Designing a nanobody against the phosphocarrier protein HPr

How does a binder cover a greasy patch of protein without stranding the polar groups around it? That is the problem at this site on HPr, a phosphocarrier protein from an unclassified alphaproteobacterium, where exposed hydrophobic side chains lie among hydroxyls, backbone groups and charges. Every structure here is computed, and every effect on binding reflects a prediction model's judgment of the interface, not a measurement.

Target sequence: MTDVYAHVEIKNIKGLHARAAAAFVKIADGFIGTDISVSKNGQEVSGKSILGLMTLAASKGTVITIKTEGAEAKKALDDLVGLVNEKFNED

Starting nanobody: QVQLQESGGGSVQPGGSLTLSCAASGYTEDPEEMGWFRQAPGKENEGVAAIYWKNGNPTYADSVKGRFTISRDNAKDTVYLRMNSLKPEDTAIYYCASVQFERRTEGTALYWGQGTQVTVSS

The two are predicted to dock like this:
Amino acid sequence: MTDVYAHVEIKNIKGLHARAAAAFVKIADGFIGTDISVSKNGQEVSGKSILGLMTLAASKGTVITIKTEGAEAKKALDDLVGLVNEKFNED
Amino acid sequence: QVQLQESGGGSVQPGGSLTLSCAASGYTEDPEEMGWFRQAPGKENEGVAAIYWKNGNPTYADSVKGRFTISRDNAKDTVYLRMNSLKPEDTAIYYCASVQFERRTEGTALYWGQGTQVTVSS
Repeated sequence: MTDVYAHVEIKNIKGLHARAAAAFVKIADGFIGTDISVSKNGQEVSGKSILGLMTLAASKGTVITIKTEGAEAKKALDDLVGLVNEKFNED
Repeated sequence: QVQLQESGGGSVQPGGSLTLSCAASGYTEDPEEMGWFRQAPGKENEGVAAIYWKNGNPTYADSVKGRFTISRDNAKDTVYLRMNSLKPEDTAIYYCASVQFERRTEGTALYWGQGTQVTVSS
């Protein structure tokens, strides 16, 4: 079993706010057999928790770490990194 | 219909303590998560604390770590925010939030309470 991770910068103006967190979780929930976590400065939350993601307070310019483990871990990571890099389809 | 009712707000001096509670009703199943957000005048809504319902794991904003504690009472569908060492910067309307999976839409829904005022001033 392999976990994979990526460091990705938040680029959208509002950062990881409610809509962005919901979009992230919508993708993450599609990977049923995959554990997904997001961390900032040692604080780690589930990537499937809307309120947890919002509480990280990851603003524009913040680097977060996305880690995936389990079934389809690499694809989940790629899809989530893509969402972040596309500014959560905002701006 | 899901309803969230906050209580426990009030005025305190700096260094004081308050405990907020949020009672949830109208659910047919346990929430996925519940939490607290706050909005100070002229500022954006910000997350304060959240608790994942299944395992009780809490998450806190950096600004409140070590001072605030989120907890739950599974039997009552109630979440609490114990706030210690309050500062003027904590002055805000505090909102309870709940995330529920809704089978009709096959999606998650985010519900908000009406808010309760917390004022910290000398």

Numbering runs sequentially along each chain and follows no antibody scheme. In the starting model, the nanobody's framework and its three binding loops, CDR1 to CDR3, gather around a target helix carrying I50, L51, M54 and T55, with the loop residue S49 just before it. All mutations are in the nanobody, and each variant is made from the best design so far, called the working design.

1. Problem: E33F and G35L in CDR1 come with A50I in CDR2 and L110I in CDR3. E33 hydrogen-bonds to target S49 and the backbone of I50 and L51. A50 rests against target L51, which G35 and L110 only graze. After these mutations, does the nanobody bind more or less avidly? Solution: Far less avidly, the model predicts, and the starting design stays. No reliable pose emerges. Lost hydrogen bonds and crowding around L51 are both plausible causes.

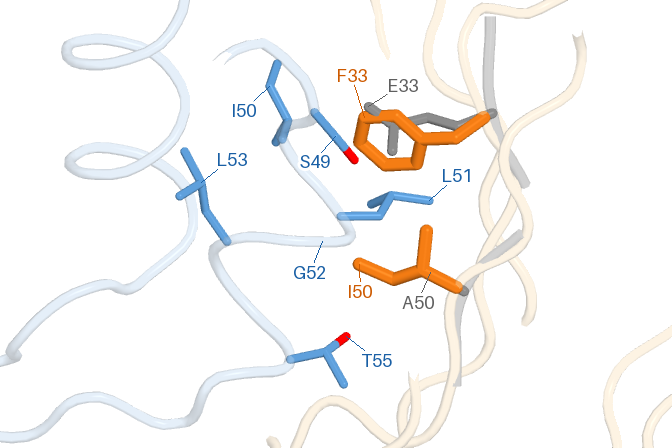
E33F and A50I are overlaid on the earlier pose near target S49, I50 and L51, with old side chains gray, new ones orange and target residues blue. The close-ups each come from a single predicted structure, whose polar contacts are dashed; only those that persist from model to model count as bonds in the text.

2. Problem: Y52M replaces a CDR2 tyrosine that only brushes target S49. What does it do to binding? Solution: It greatly strengthens predicted binding, and this variant becomes the working design. M52 settles against S49, and framework D62 gains contact with target Q43. A flexible, unbranched chain probably fits here more easily than a rigid ring.

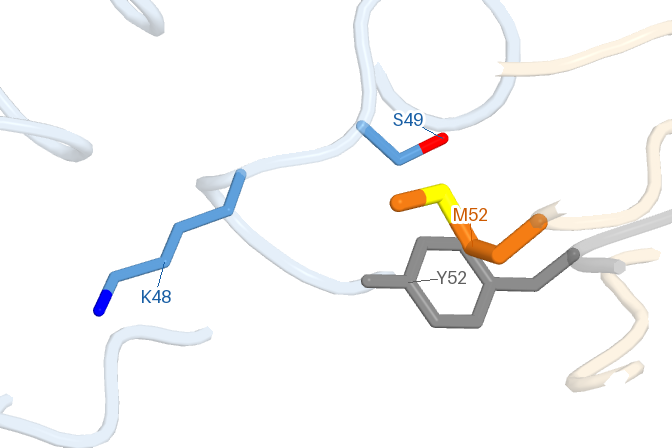
Y52M is shown beside target K48 and S49.

3. Problem: G35L joins the CDR3 mutations A97I, V99P and L110V. G35 grazes target L51, A97 leans on it, V99 meets both I50 and L51, and L110 now touches M54. Will the target be bound less tightly? Solution: Yes, far less tightly in the prediction, so the variant is dropped. The model finds no dependable pose. Extra bulk near L51, or proline's constraint on the backbone, may spoil the fit.

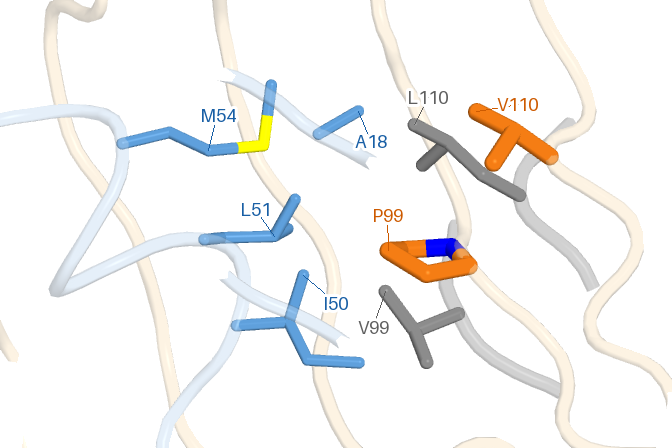
V99P and L110V are overlaid on the earlier pose near target I50, L51 and M54.

4. Problem: V99T puts a hydroxyl in place of a methyl on the CDR3 residue lying against target I50 and L51. Is binding more or less avid? Solution: Less avid, by the model's estimate, so valine stays. Threonine reaches the same residues, but the backbone hydrogen bond between framework Y60 and target Q43 disappears. Burying a hydroxyl against hydrocarbon likely strips it of water with little in return.

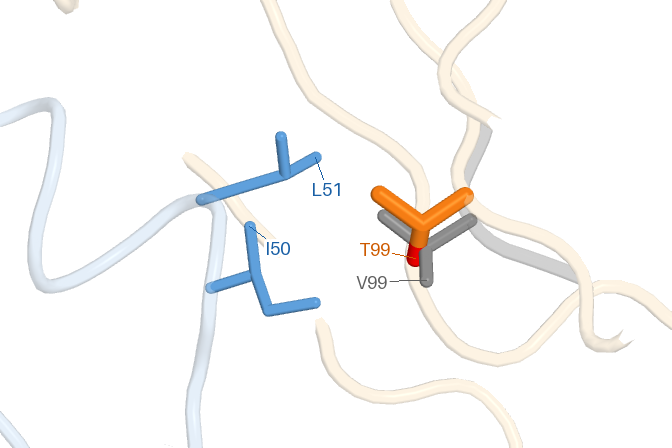
V99T is shown with target I50 and L51.

5. Problem: M52L changes the residue next to target S49, while Q100S, F101W and A109L change CDR3 positions with no lasting target contact. What do they do to binding? Solution: They weaken predicted binding and are set aside. L52 still touches S49 and the others still make no stable contact, so the contacts do not explain the loss.

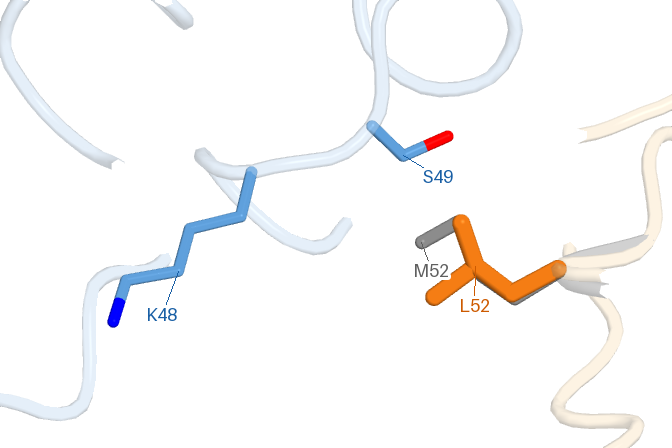
M52L is shown near target K48 and S49.

6. Problem: This variant combines E33D, A50V, T108K and L110F. E33 hydrogen-bonds at the start of the target helix, A50 meets target L51, T108 in CDR3 skims I50, and L110 rests on M54. Will HPr be held less tightly? Solution: Yes, less tightly as modelled, and the working design stands. K108 forms a salt bridge with target D29, V50 also reaches G52, and F110 trades M54 for I50. However, D33 loses the hydrogen bond to the I50 backbone, and nanobody T59 and D62 lose contact with target G52 and Q43, respectively. These losses may outweigh the gains.

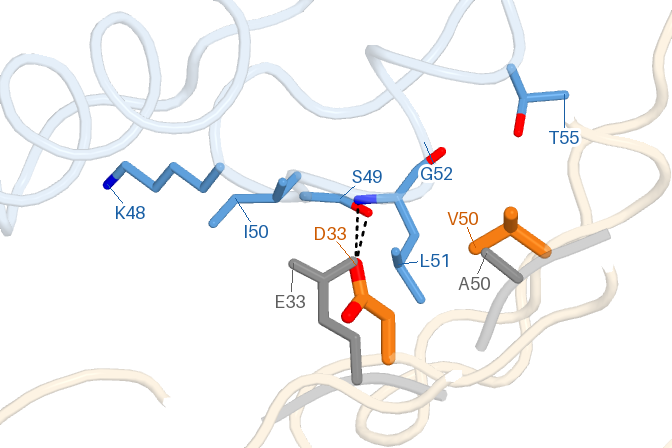
E33D and A50V are shown with target S49, I50, L51 and G52.

7. Problem: T108Y puts an aromatic side chain where threonine skims target I50. Does the nanobody now bind more or less avidly? Solution: More avidly, the prediction suggests, and Y108 joins the working design. It lies against target V25 and I50 and hydrogen-bonds to D29. Tyrosine seems suited to this mixed surface, offering a ring to the hydrocarbon and a hydroxyl to the carboxylate.

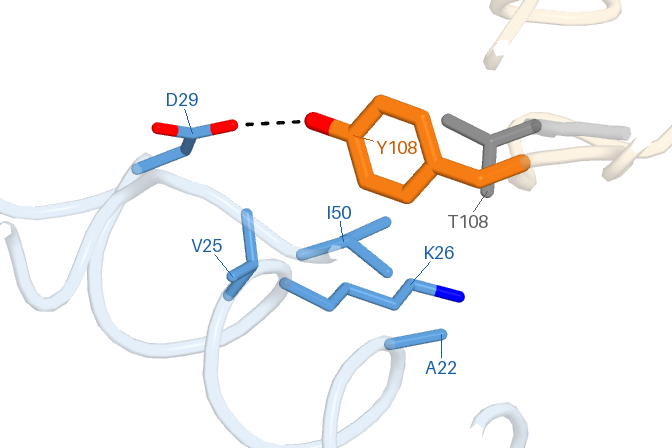
T108Y is shown among target V25, K26, D29 and I50.

8. Problem: E33D comes with A50G, T59M and Y108V. E33 bonds to the start of the target helix, A50 touches target L51, T59 in CDR2 meets V45, G52 and T55, and Y108 spans V25, D29 and I50. What happens to binding? Solution: Predicted binding weakens sharply, and none of the mutations is kept. D33 retains the hydrogen bonds this time, but G50 loses contact with L51, M59 shifts to S49 and G52, and V108 touches only A22. Poorer hydrophobic cover and the missing D29 bond are likely contributors.

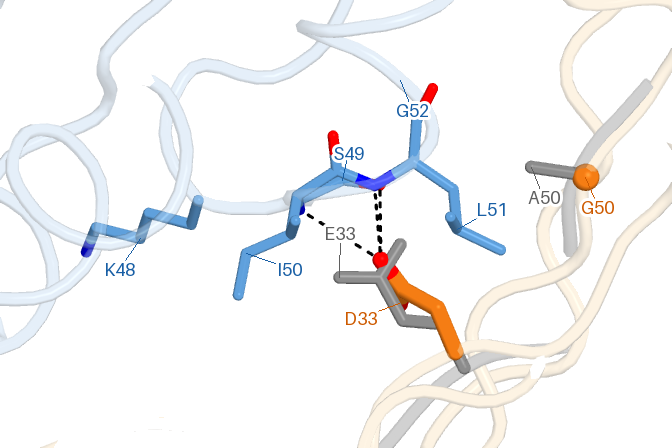
E33D and A50G are shown near target S49, I50 and L51.

9. Problem: M52F, A97D, Y108W and L110F arrive together. M52 touches target S49, A97 meets L51, Y108 spans V25, D29 and I50, and L110 meets M54. Will the target be bound less tightly? Solution: Yes, far less tightly by computation, so the working design is unchanged. F52 still touches S49, but W108 keeps only I50, F110 moves to A22 and I50, and framework F37 loses target L51 and M54. D97 places a charge against L51, which is probably costly, though its effect is not isolated.

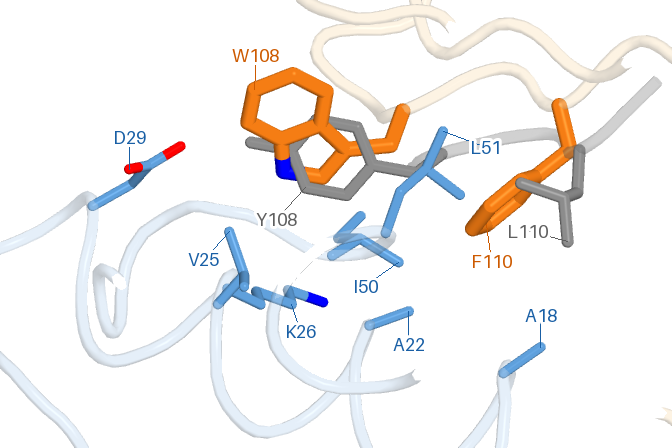
Y108W and L110F are shown with target A22, V25, D29 and I50.

10. Problem: E106R reverses the charge of a CDR3 residue in glancing contact with target K26. Is binding more or less avid? Solution: Apparently neither, since predicted binding looks unchanged, and E106 stays. Arginine also only grazes K26, perhaps too loosely for its charge to matter.

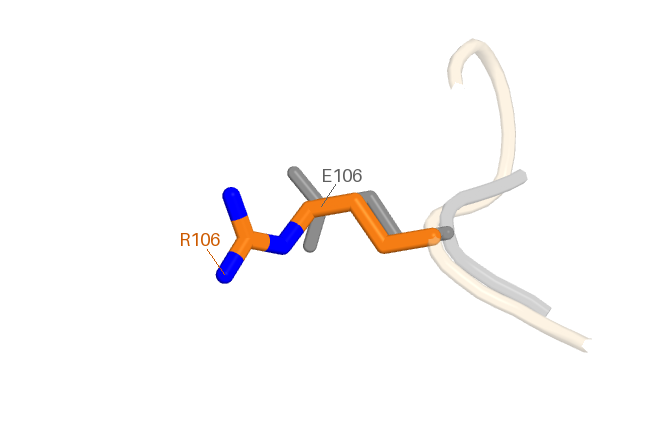
E106R is shown with no target residue near enough to draw.

11. Problem: E33H puts an imidazole ring in place of the carboxylate bonded to target S49 and the I50 and L51 backbone. What does this do to binding? Solution: It greatly weakens modelled binding, and glutamate is retained. No trustworthy pose is found. The first turn of a helix exposes backbone NH groups, and histidine probably cannot match a carboxylate's charge and geometry in accepting their hydrogen bonds.

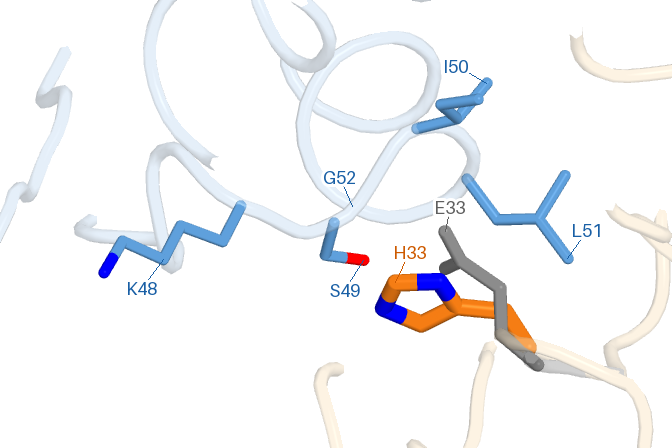
E33H is overlaid on the earlier pose beside target S49, I50 and L51.

12. Problem: E33R swaps the same hydrogen-bonding glutamate for a long, positive side chain. Will HPr be held less tightly? Solution: Yes, far less tightly, the model predicts, and the variant is discarded. The pose is again uncertain. Arginine donates hydrogen bonds where the helix seems to need an acceptor.

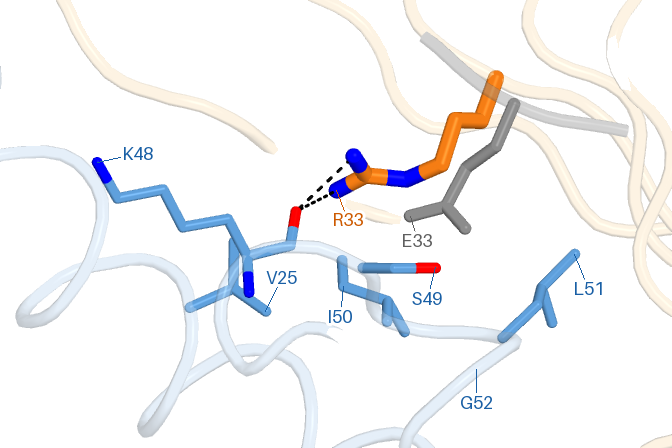
E33R is shown with target K48, S49, I50 and L51.

13. Problem: E33I comes with M52S, T59S and L110I. E33 bonds to the start of the target helix, M52 touches S49, T59 meets V45, G52 and T55, and L110 rests on M54. Does the nanobody bind more or less avidly? Solution: Far less avidly in the prediction, so nothing carries forward. With no settled pose, the new contacts are unknown. Isoleucine's side chain cannot hydrogen-bond, which makes E33I a suspect, but the other mutations may contribute.

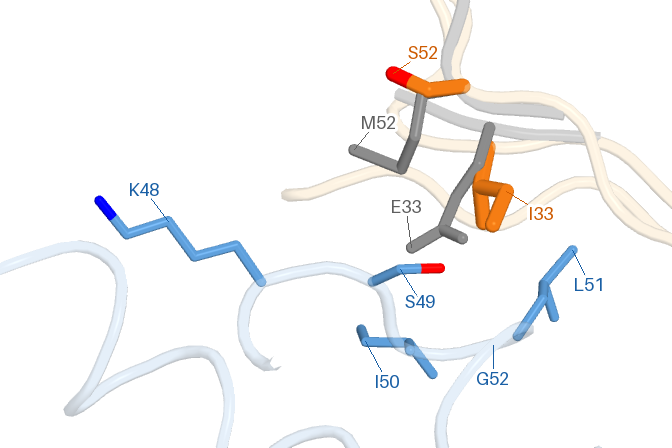
E33I and M52S are overlaid on the earlier pose near target S49, I50 and L51.

14. Problem: F101W enlarges a CDR3 ring that has no stable contact with the target. What does it do to binding? Solution: Nothing notable, as computed binding holds steady, and F101 stays. W101 brushes target K26, and Y108 gains contact with that lysine, apparently to little effect. This hints that the loss in variant 5 involves its other mutations, although the working design has changed since then.

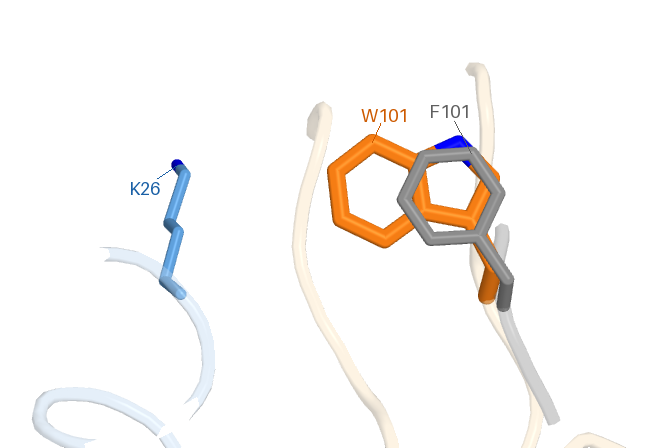
F101W is shown beside target K26.

15. Problem: E33F, now on its own, replaces the glutamate bonded to target S49 and the I50 and L51 backbone. Will the target be bound less tightly? Solution: Yes, predicted binding is far weaker, and E33 remains. The model cannot place the nanobody with confidence. Phenylalanine might suit the nearby hydrocarbon, but it would presumably leave the backbone NH groups without a partner.

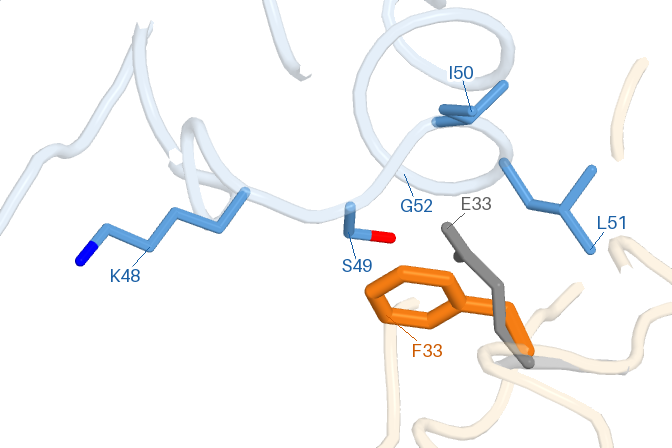
E33F is overlaid on the earlier pose with target S49, I50 and L51.

16. Problem: E33Y is combined with G35L, T59I and A97V. E33 bonds to the start of the target helix, G35 grazes L51, T59 meets V45, G52 and T55, and A97 leans on L51. Is binding more or less avid? Solution: Much less avid as modelled, and the working design stands. The nanobody adopts a different pose, in which Y33 touches target M54 and hydrogen-bonds to its backbone. I59 meets L51 and M54, L35 skims L51 and T55, and V97 has no lasting contact. Losing the carboxylate while adding bulk may make the original arrangement untenable.

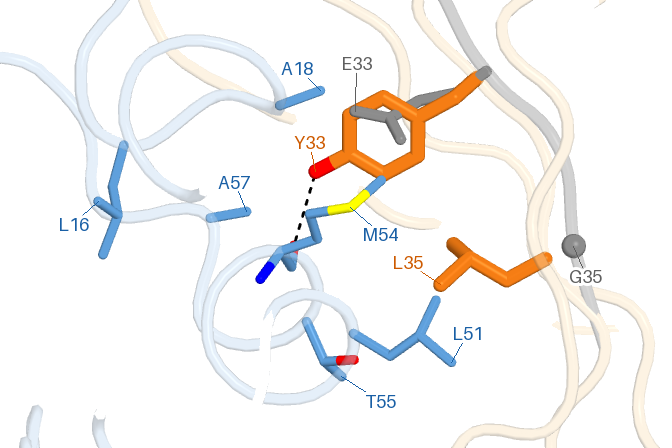
E33Y and G35L are shown near target L51, M54 and T55, with the old nanobody overlaid on the new pose.

17. Problem: D30S and P31I in CDR1 come with T105I and G107E in CDR3. None of the old residues holds a steady contact with the target. What do these mutations do to binding? Solution: They strengthen predicted binding, and all enter the working design. E107 forms a salt bridge with target K26, while the others still make no lasting contact. The charge pair is a plausible cause, but it is not tested alone, and changes in loop shape could also help.

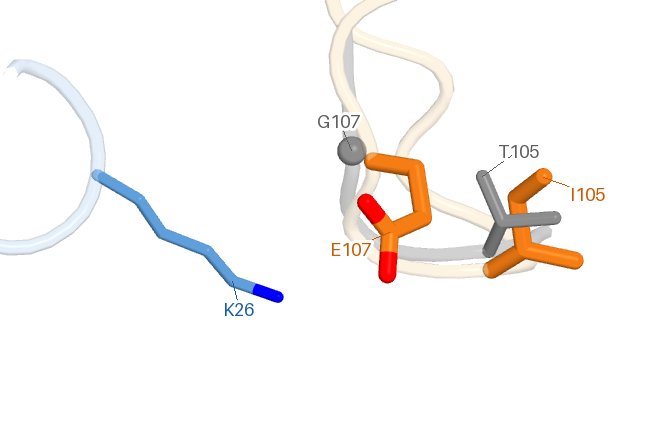
G107E and T105I are shown with target K26.

The best design overall carries D30S, P31I, Y52M, T105I, G107E and T108Y. Its interface is modelled with confidence, and it is predicted to bind far better than the starting nanobody.

Final sequence: QVQLQESGGGSVQPGGSLTLSCAASGYTESIEEMGWFRQAPGKENEGVAAIMWKNGNPTYADSVKGRFTISRDNAKDTVYLRMNSLKPEDTAIYYCASVQFERRIEEYALYWGQGTQVTVSS

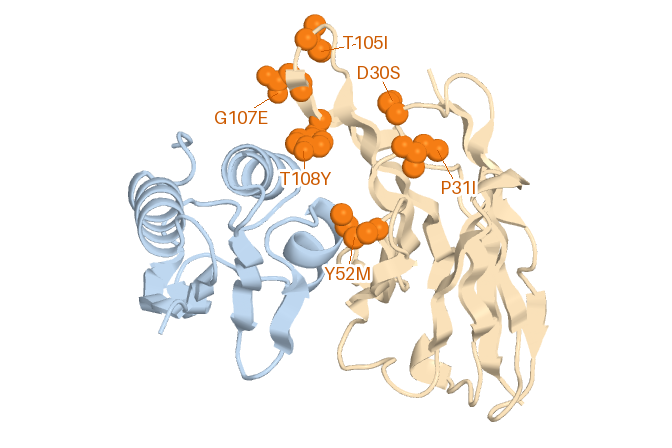
The whole final complex shows the target in pale blue and the nanobody in pale orange, with side chains that differ from the start as orange spheres.

What does this target want from a binder? The predictions favor glutamate at nanobody position 33, hydrogen-bonded to target S49 and the backbone of I50 and L51. Histidine, arginine and phenylalanine each fare far worse there. Aspartate can make similar bonds, but it appears only in combinations that lose ground.

Around target I50, L51 and M54, the favored design keeps a nonpolar lining of nanobody F37, A50, A97, V99 and L110. Beside it, a flexible M52 meets target S49, T59 meets V45 and G52, and Y60 and D62 engage Q43. At the neighboring target helix, the predictions favor tyrosine at 108, which covers V25 and hydrogen-bonds to D29, and possibly an acid at 107 to pair with K26.

They disfavor giving up the carboxylate at 33 or placing a hydroxyl at 99. Less certainly, because these mutations come in groups, they also argue against adding bulk or charge to the small residues around target L51.